Biochemist: The target is a bacterial acyl carrier protein: MTEYLEKIRNLISDKCGIDKSEITPNSFFEDDLNIGEIELLEILEDLEETFKVDLMAEKENIESVSDLLTVLADKLE

The starting nanobody, numbered sequentially like the target, is: QLQLVESGGGLVQAGGSMRLSCAASRNFRFYVRGWHRQAPGKQRELVAKIDYKSSYYADSVKGRFTISRDNTKNTVYLQMNSLKVEDTAVYYCAAYFPLVDDAYWGQGTQVTVSS

Predicted starting complex, target first:
């Protein structure tokens, strides 16, 4: 799971211009990182391509980095 | 940011039943969620926990307590049956962070089992 957090932090920082240090497991995409639905969908698409998993089925239920980490880890194990 | 509020505690006779509820301020279905309890003068102990695949129970409550969830209500429950005096404690709801030794905690609800 630690390697997924770093990948997620890199992707978000690169795509949204957010400092990696602000991206933690307890960060909420909209409330804490100012990441809206469109940006979140783009992040999910990139992760789906990277890891070859389906994340879109849970898109409406992924609100925090913690949610994304958990769903991703479950799909890869 | 994630707030948890327990309800449903109170006084009950030994052998009785009680259901605790924990309502979250937002969707927490992907958190590992749990119930802990702390009796006077004792350390807080895990009672039950649930992720979206499975559940776990402490040996002292196995077969008597059931953890369940309603993700549409952002709520997790603890059904407590065949209650014993030793189940008397403050019960706390928790939602655990991945990768860190930390959690969101509720304020606790008192359960008192009288003989």
């Amino acid at each position: 799971m630690t390697e997924y957090l770093e990948k997620i932090r890199n992707l978000i920082s690169d795509k949204c211009g957010i400092d990696k240090s602000e991206i933690t497991p307890n960060s909420f995409f909209e409330d804490d990182l100012n990441i809206g639905e469109i940006e979140l969908l783009e992040i999910l698409e990139d992760l789906e391509e990277t890891f070859k998993v389906d994340l879109m089925a849970e898109k409406e239920n992924i609100e925090s980095v913690s949610d994304l980490l958990t769903v991703l880890a479950d799909k890869l194990e | 940011q994630l707030q948890l509020v327990e309800s449903g505690g109170g006084l009950v006779q030994a052998g009785g039943s009680m259901r605790l509820s924990c309502a979250a301020s937002r969707n927490f279905r992907f958190y590992v969620r749990g119930w802990h309890r702390q009796a006077p003068g004792k350390q807080r102990e895990l009672v039950a926990k649930i992720d979206y695949k499975s559940s776990y129970y402490a040996d002292s409550v196995k077969g008597r307590f059931t953890i369940s969830r309603d993700n549409t209500k952002n709520t997790v429950y603890l059904q407590m049956n065949s209650l014993k005096v030793e189940d008397t404690a403050v019960y706390y709801c928790a939602a655990y962070f991945p990768l860190v030794d930390d959690a969101y905690w509720g304020q606790g609800t008192q359960v008192t089992v009288s003989s």

All structures and binding outcomes here are computed predictions, not measurements.

Assuming a candidate with binder edits N27R, R29I, Y31F and Y52R were built, would it beat the starting design at binding?

Structural biologist: Probably not; it is predicted to fall short. Originally, binder N27 hydrogen-bonds to target N61, and binder R29 rests against that residue. Binder Y31 meets target S66, while binder Y52 lies against target T70 and D74, hydrogen-bonding to the latter. The candidate cannot be placed reliably, so no single edit takes the blame. The starting design remains the parent, the best so far, on which edits are made.

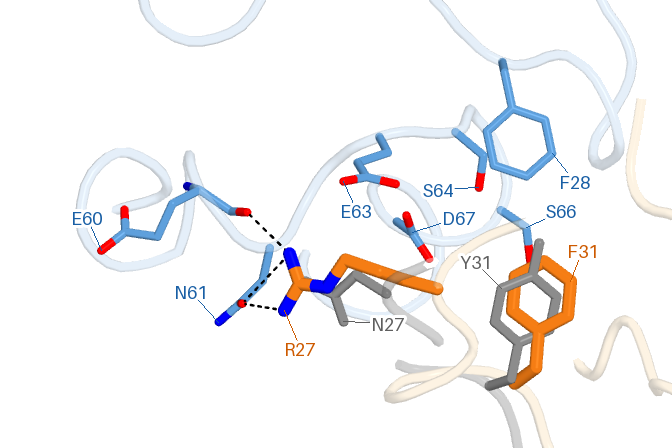
Binder edits N27R and Y31F near target N61 and S66, with old side chains gray, new ones orange and target residues blue. The close-ups each come from a single predicted structure, whose polar contacts are dashed; the discussion ignores those that don't recur across predictions.

Biochemist: Does the candidate with R29Y, Y56D, F97A and L99Y hold the target more tightly?

Structural biologist: Seemingly yes, by prediction. Binder L99 touches target M1, T2 and L5; the tyrosine instead spans target M1, P25, L69 and T70, a largely nonpolar patch that plausibly suits a broad ring. Binder Y29 stays against target N61, and binder position 56 has no lasting contact either way. F97A gives up target N26 and only grazes target S66. Binder V100 takes over at target N26, while binder Y31 and P98 stop packing against target S66. The edits share the credit, and all carry forward.

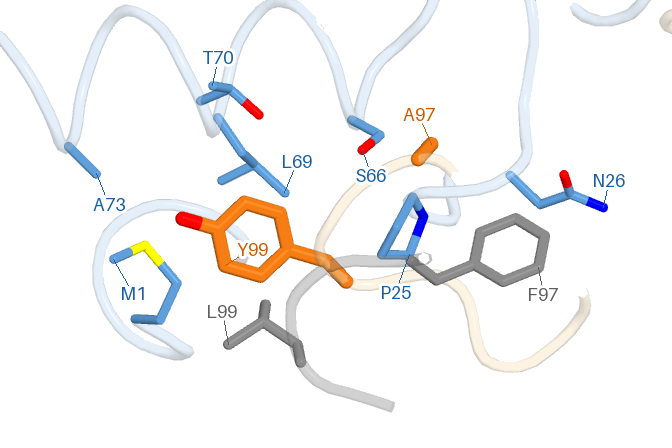
Binder edits L99Y and F97A near target M1, P25, N26, L69 and T70.

Biochemist: Frankly, are Y29A, F30V, D51L and Y52L together bad news for binding?

Structural biologist: Yes, predicted binding suffers badly. In the parent, binder F30 nestles among target E58, N61, D67, T70 and V71, and valine may be too short to fill that space. The binder also loses the Y29 ring at target N61 and the Y52 hydrogen bond to target D74. Binder D51 has no stable contact to lose. No dependable complex emerges to separate these effects.

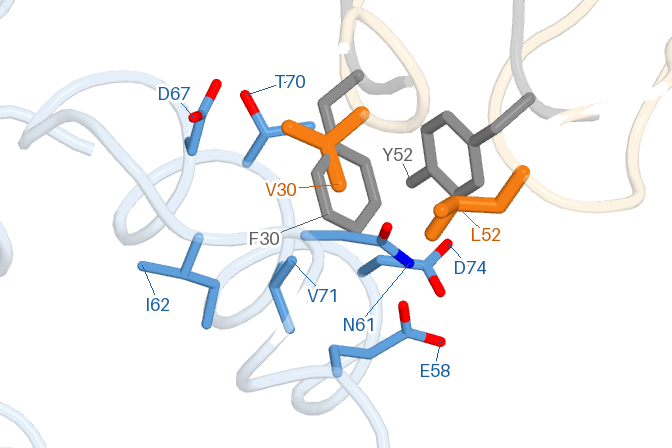
Binder edits F30V and Y52L near target N61, D67, T70 and D74.

Biochemist: F30N alone would impair recognition of the target. True?

Structural biologist: True, modelled recognition is severely impaired, leaving the binder's placement uncertain. A small polar amide presumably cannot replace a phenyl ring that covers target V71 and the carbon-bearing parts of its polar neighbours.

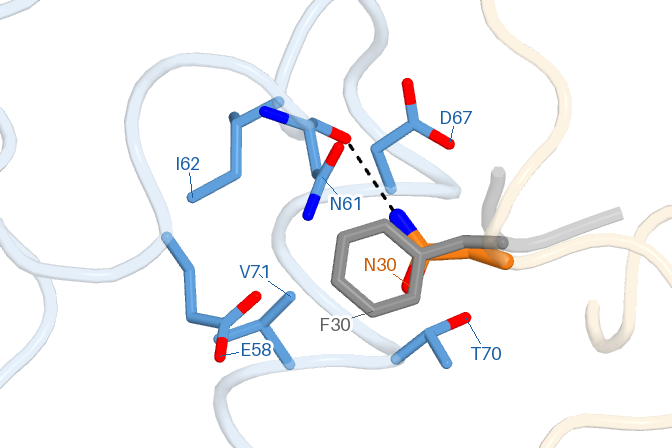
Binder edit F30N among target E58, N61, D67, T70 and V71.

Biochemist: What happens to binding if we go with Y29I?

Structural biologist: It is predicted to weaken. Both side chains lean on target N61, so the contacts alone don't explain the drop. Perhaps a flat ring covers that amide better than a branched side chain does.

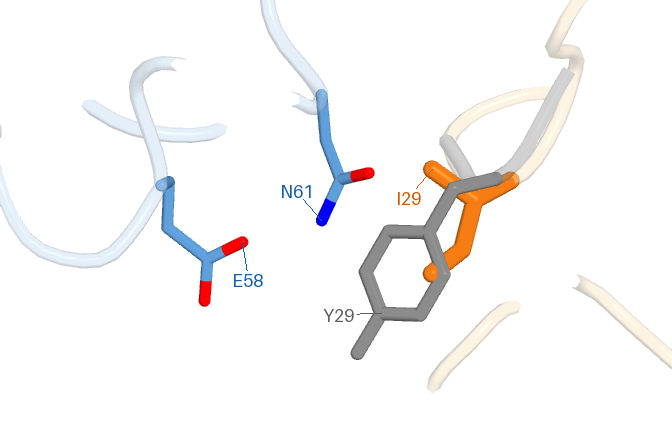
Binder edit Y29I beside target E58 and N61.

Biochemist: Suppose I claim that F30N with Y52L makes a better binder than the parent. Agree or disagree?

Structural biologist: Disagree; it is expected to bind worse. Binder N30 hydrogen-bonds to target D67 and the target N61 backbone, and touches target T70, but loses the ring's contacts with target E58 and V71. Binder L52 lets go of target T70 and D74. The new polar bonds apparently don't compensate. Why this pair fares less badly than F30N alone is unclear.

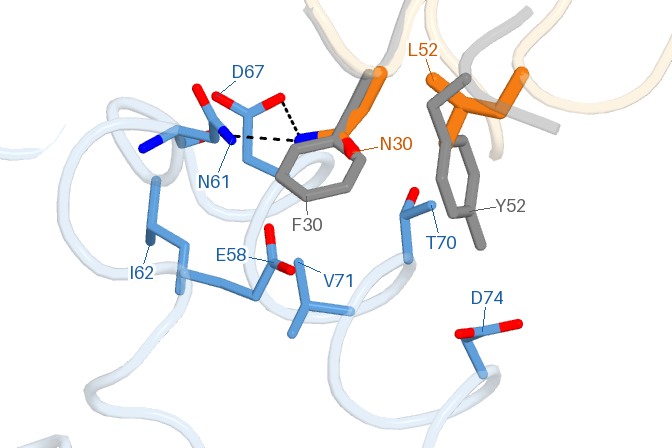
Binder edits F30N and Y52L near target N61, D67, T70 and D74.

Biochemist: If a candidate with R26K and Y29R were built, would it outdo the parent?

Structural biologist: Probably not; the prediction puts it far behind, with no trustworthy bound arrangement. Binder R26 lies against target F28 and forms salt bridges with target D31 and E63. Lysine keeps the charge but lacks the flat, branched tip that may let arginine serve these partners together. Y29R also removes the ring beside target N61, so either edit could be responsible.

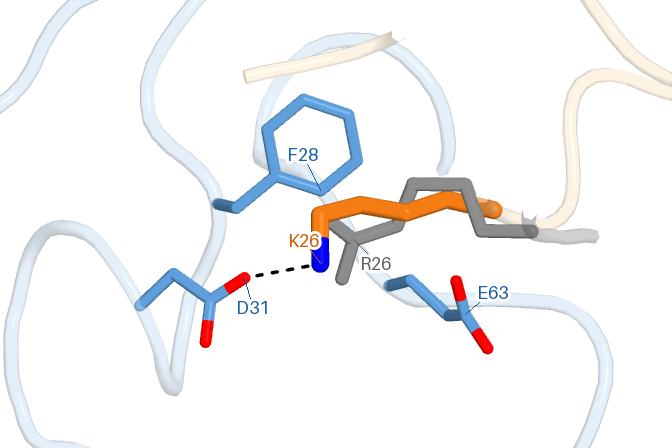
Binder edit R26K near target F28, D31 and E63.

Biochemist: Do F30M, Y31R, Y52W and Y99T together give a tighter hold?

Structural biologist: Seemingly not; the computed grip loosens greatly. Binder Y31 only brushes target F28 and D67, but the other edits strike substantial contacts. They remove the binder's F30 and Y99 rings and put a bulkier ring without a hydroxyl where its Y52 meets target D74. Where the new side chains would settle is unresolved.

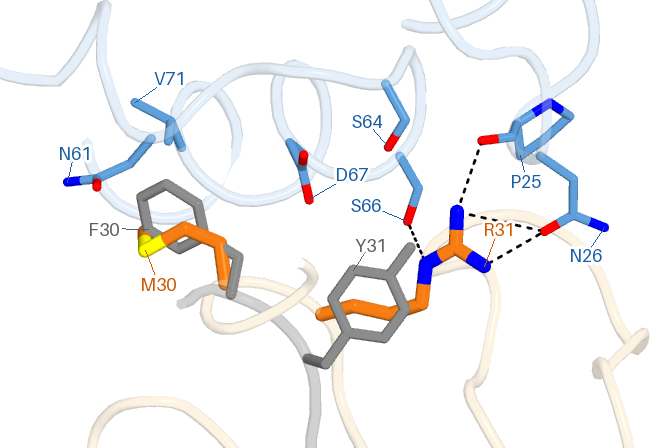
Binder edits F30M and Y31R near target N61, S64, S66, D67 and V71.

Biochemist: Is Y99T by itself bad news for binding?

Structural biologist: Yes, predicted binding suffers heavily, and no convincing complex remains. Threonine keeps a hydroxyl but probably lacks the reach to cover target M1, P25, L69 and T70 as tyrosine does.

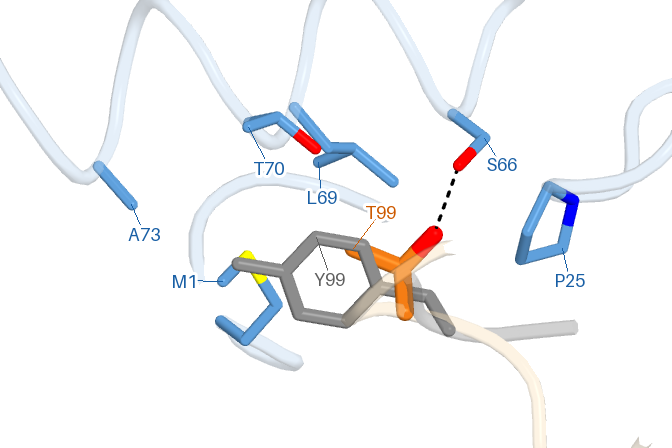
Binder edit Y99T near target M1, P25, L69 and T70.

Biochemist: N27S with Y104A would impair recognition. Is that true?

Structural biologist: True, recognition is expected to decline. Binder N27 hydrogen-bonds to target N61 and the target E60 backbone, whereas the shorter serine merely skims target E63. Binder Y104 lightly touches target N26 and F28, and alanine loses even that. The missing hydrogen bonds are a plausible cause, though the pairing leaves that open.

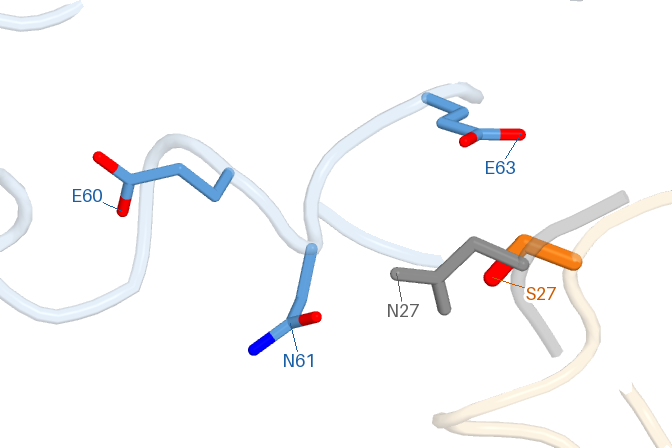
Binder edit N27S near target E60, N61 and E63.

Biochemist: What does Y99F do to binding?

Structural biologist: Nothing really; the prediction is roughly unchanged. Phenylalanine covers the same target residues, M1, P25, L69 and T70. Set beside the threonine result, this suggests that the ring matters and the hydroxyl is dispensable. The parent keeps its Y99.

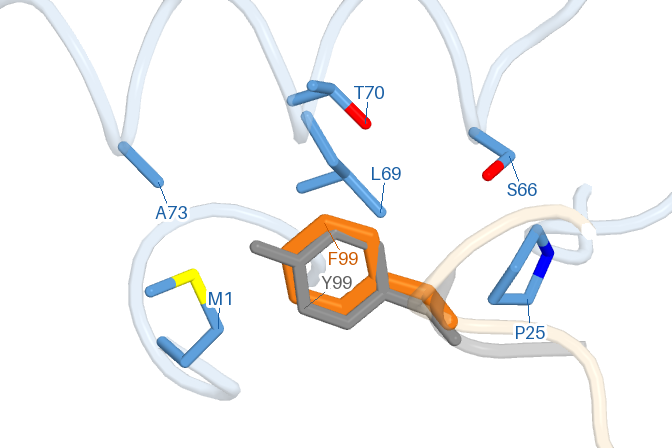
Binder edit Y99F near target M1, P25, L69 and T70.

Biochemist: The candidate with Y31I and V100Y binds better than the parent. Agree or disagree?

Structural biologist: Disagree; it is modelled as much worse and has no clear placement. Binder Y31 makes only glancing contact, while binder V100 sits against target P25 and N26. Tyrosine might crowd that target loop, or isoleucine might disturb the binder loop carrying F30, but both are guesses.

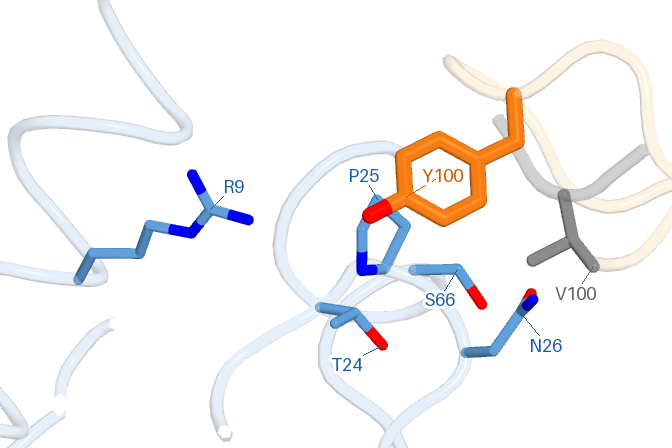
Binder edit V100Y near target T24, P25 and N26.

Biochemist: Assuming Y29A, F30N, D51L and Y52L were combined, would that beat the parent?

Structural biologist: Probably not; it is predicted to fall far short, without a reliable bound position. As in the similar candidate with F30V, the binder loses rings that meet target N61, T70, V71 and D74. Neither small residue at binder position 30 makes this combination work, and the effect of D51L remains unknown.

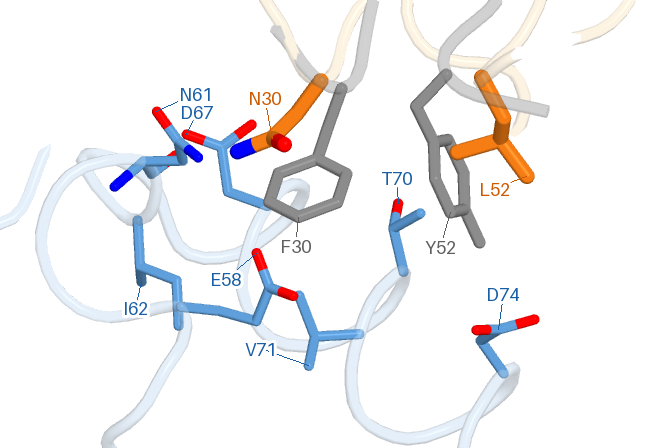
Binder edits F30N and Y52L, laid onto the parent's pose, near target N61, T70 and D74.

Biochemist: Does the candidate with R26I, N27R, K53R and Y99V grip more tightly?

Structural biologist: Seemingly not; its predicted grip is far looser, and its contacts are uncertain. Isoleucine cannot form binder R26's salt bridges, arginine may be too long to copy binder N27's hydrogen bonds, and valine lacks binder Y99's ring. Binder K53 forms a salt bridge with target D74, which arginine could in principle preserve, but that edit can't be judged in this company.

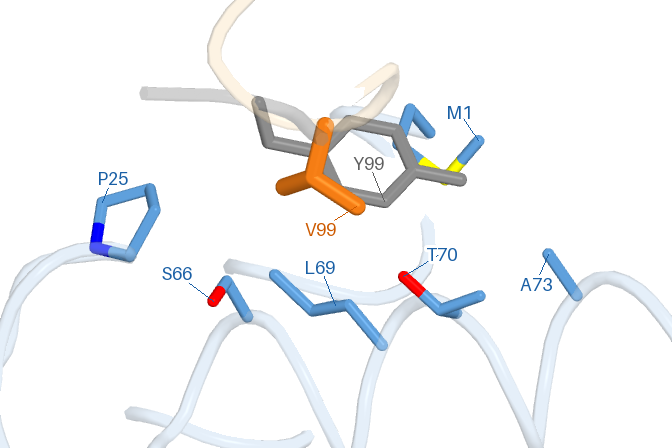
Binder edit Y99V near target M1, P25, L69 and T70.

Biochemist: Plainly, is R33M with A97Q bad news?

Structural biologist: No, good news: computed binding rises. Binder A97 scarcely reaches target S66, whereas the longer glutamine hydrogen-bonds to target S64, an amide being a natural partner for serine. Binder position 33 has no persistent target contact before or after. The new bond is the likelier explanation, although R33M could help indirectly. Both edits join the parent.

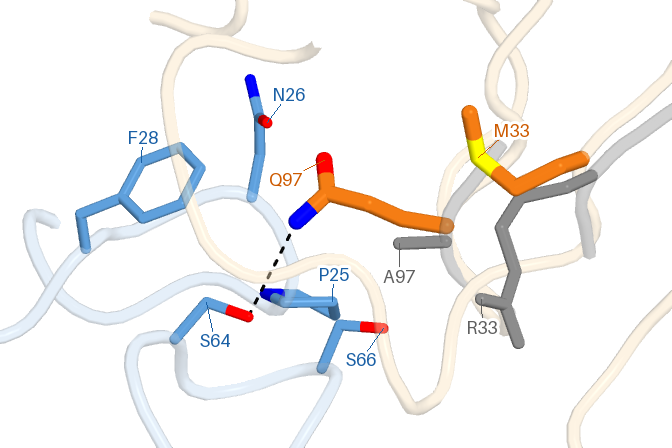
Binder edits A97Q and R33M, with target N26, F28, S64 and S66.

Biochemist: F30L with P98Q would impair recognition. True or false?

Structural biologist: True, and the predicted loss is large. Leucine retains target N61, D67, T70 and V71 but loses target E58. Binder P98 has a backbone hydrogen bond with target S66, while glutamine only grazes target S66 and T70. Proline's rigidity may hold that binder loop in shape, though either edit could cause the drop. New packing between binder Q97 and target S66 doesn't rescue it.

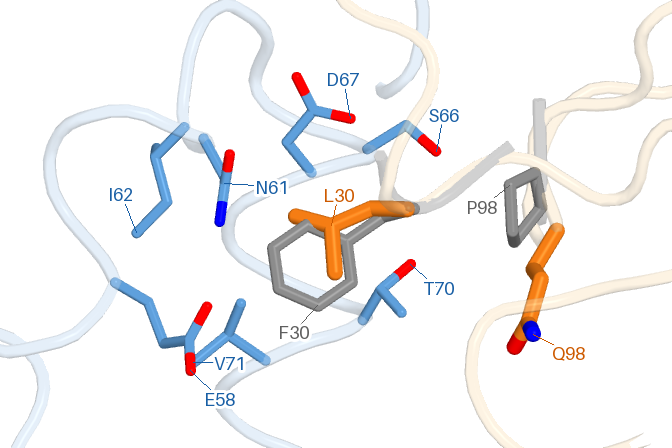
Binder edits F30L and P98Q near target E58, S66, D67 and T70.

Biochemist: What happens if we go with R26H and F30H?

Structural biologist: Modelled binding gets much weaker, with no credible docking arrangement. Histidine is shorter than arginine and mostly uncharged, so it probably cannot bridge target D31 and E63. At binder position 30 it offers a ring, but a smaller, more polar one that may suit the surface around target V71 less well.

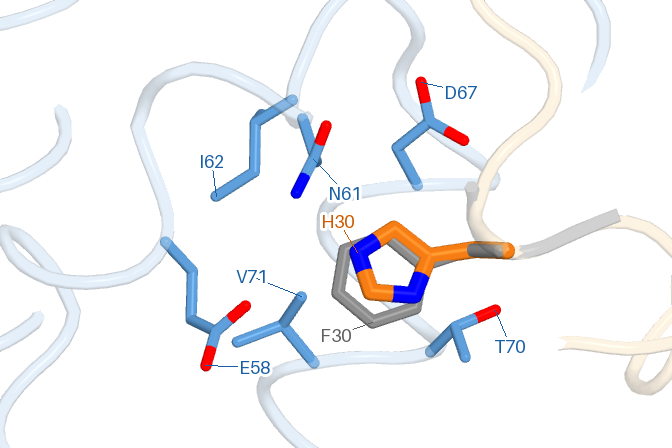
Binder edit F30H among target E58, N61, D67, T70 and V71.

Biochemist: Say I claim that Y104E binds better than the parent. Do you agree?

Structural biologist: I agree, it is predicted to bind better, and the edit is kept. In this parent, binder Y104 hydrogen-bonds to target N26, yet glutamate makes no sustained contact with the target. The contacts don't explain the gain.

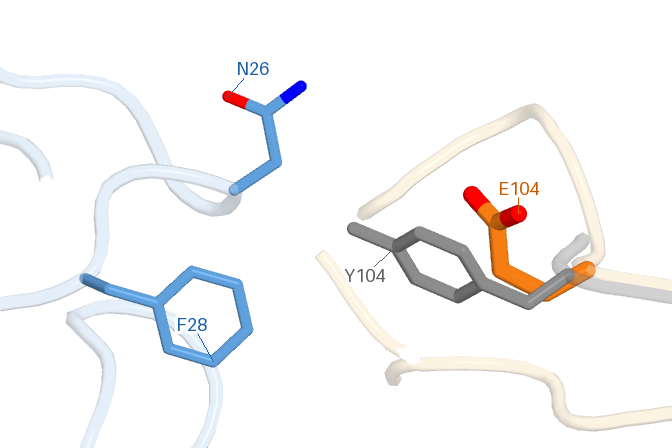
Binder edit Y104E, with target N26 and F28.

Biochemist: Which design comes out best overall?

Structural biologist: The one carrying R29Y, R33M, Y56D, F97Q by way of alanine, L99Y and Y104E. It is predicted to bind far better than the starting design, with moderate confidence in its interface.

Its sequence is: QLQLVESGGGLVQAGGSMRLSCAASRNFYFYVMGWHRQAPGKQRELVAKIDYKSSDYADSVKGRFTISRDNTKNTVYLQMNSLKVEDTAVYYCAAYQPYVDDAEWGQGTQVTVSS

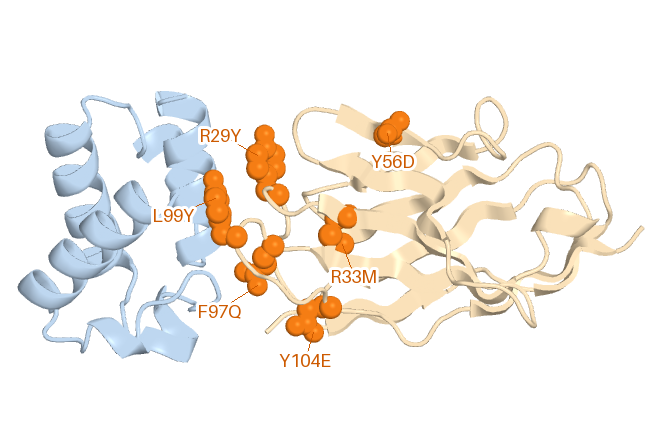
The whole final complex, with the target pale blue, the binder pale orange and side chains that differ from the start as orange spheres.

Biochemist: So what does this target want from a binder?

Structural biologist: The predictions favor aromatic packing flanked by specific polar contacts. Single edits give the clearest support: phenylalanine at binder position 30 against target E58, N61, D67, T70 and V71; tyrosine or phenylalanine at binder position 99 over target M1, P25 and L69; and tyrosine rather than isoleucine at binder position 29 beside target N61. They also favor glutamate over tyrosine at binder position 104, for no evident reason.

Combined edits give less certain support to the rest. Binder R26 pairs with target D31 and E63, and binder Y52 and K53 engage target D74, so these acidic sites appear to suit positive charges and hydrogen-bond donors. The amides of binder N27 and Q97 serve target N61 and S64 respectively. Binder P98 and V100 provide a compact fit at target S66, P25 and N26.

The predictions argue against small or polar replacements for the rings at binder positions 30 and 99. More tentatively, they discourage replacing binder R26, N27, Y52 or P98, or adding bulk at binder position 100.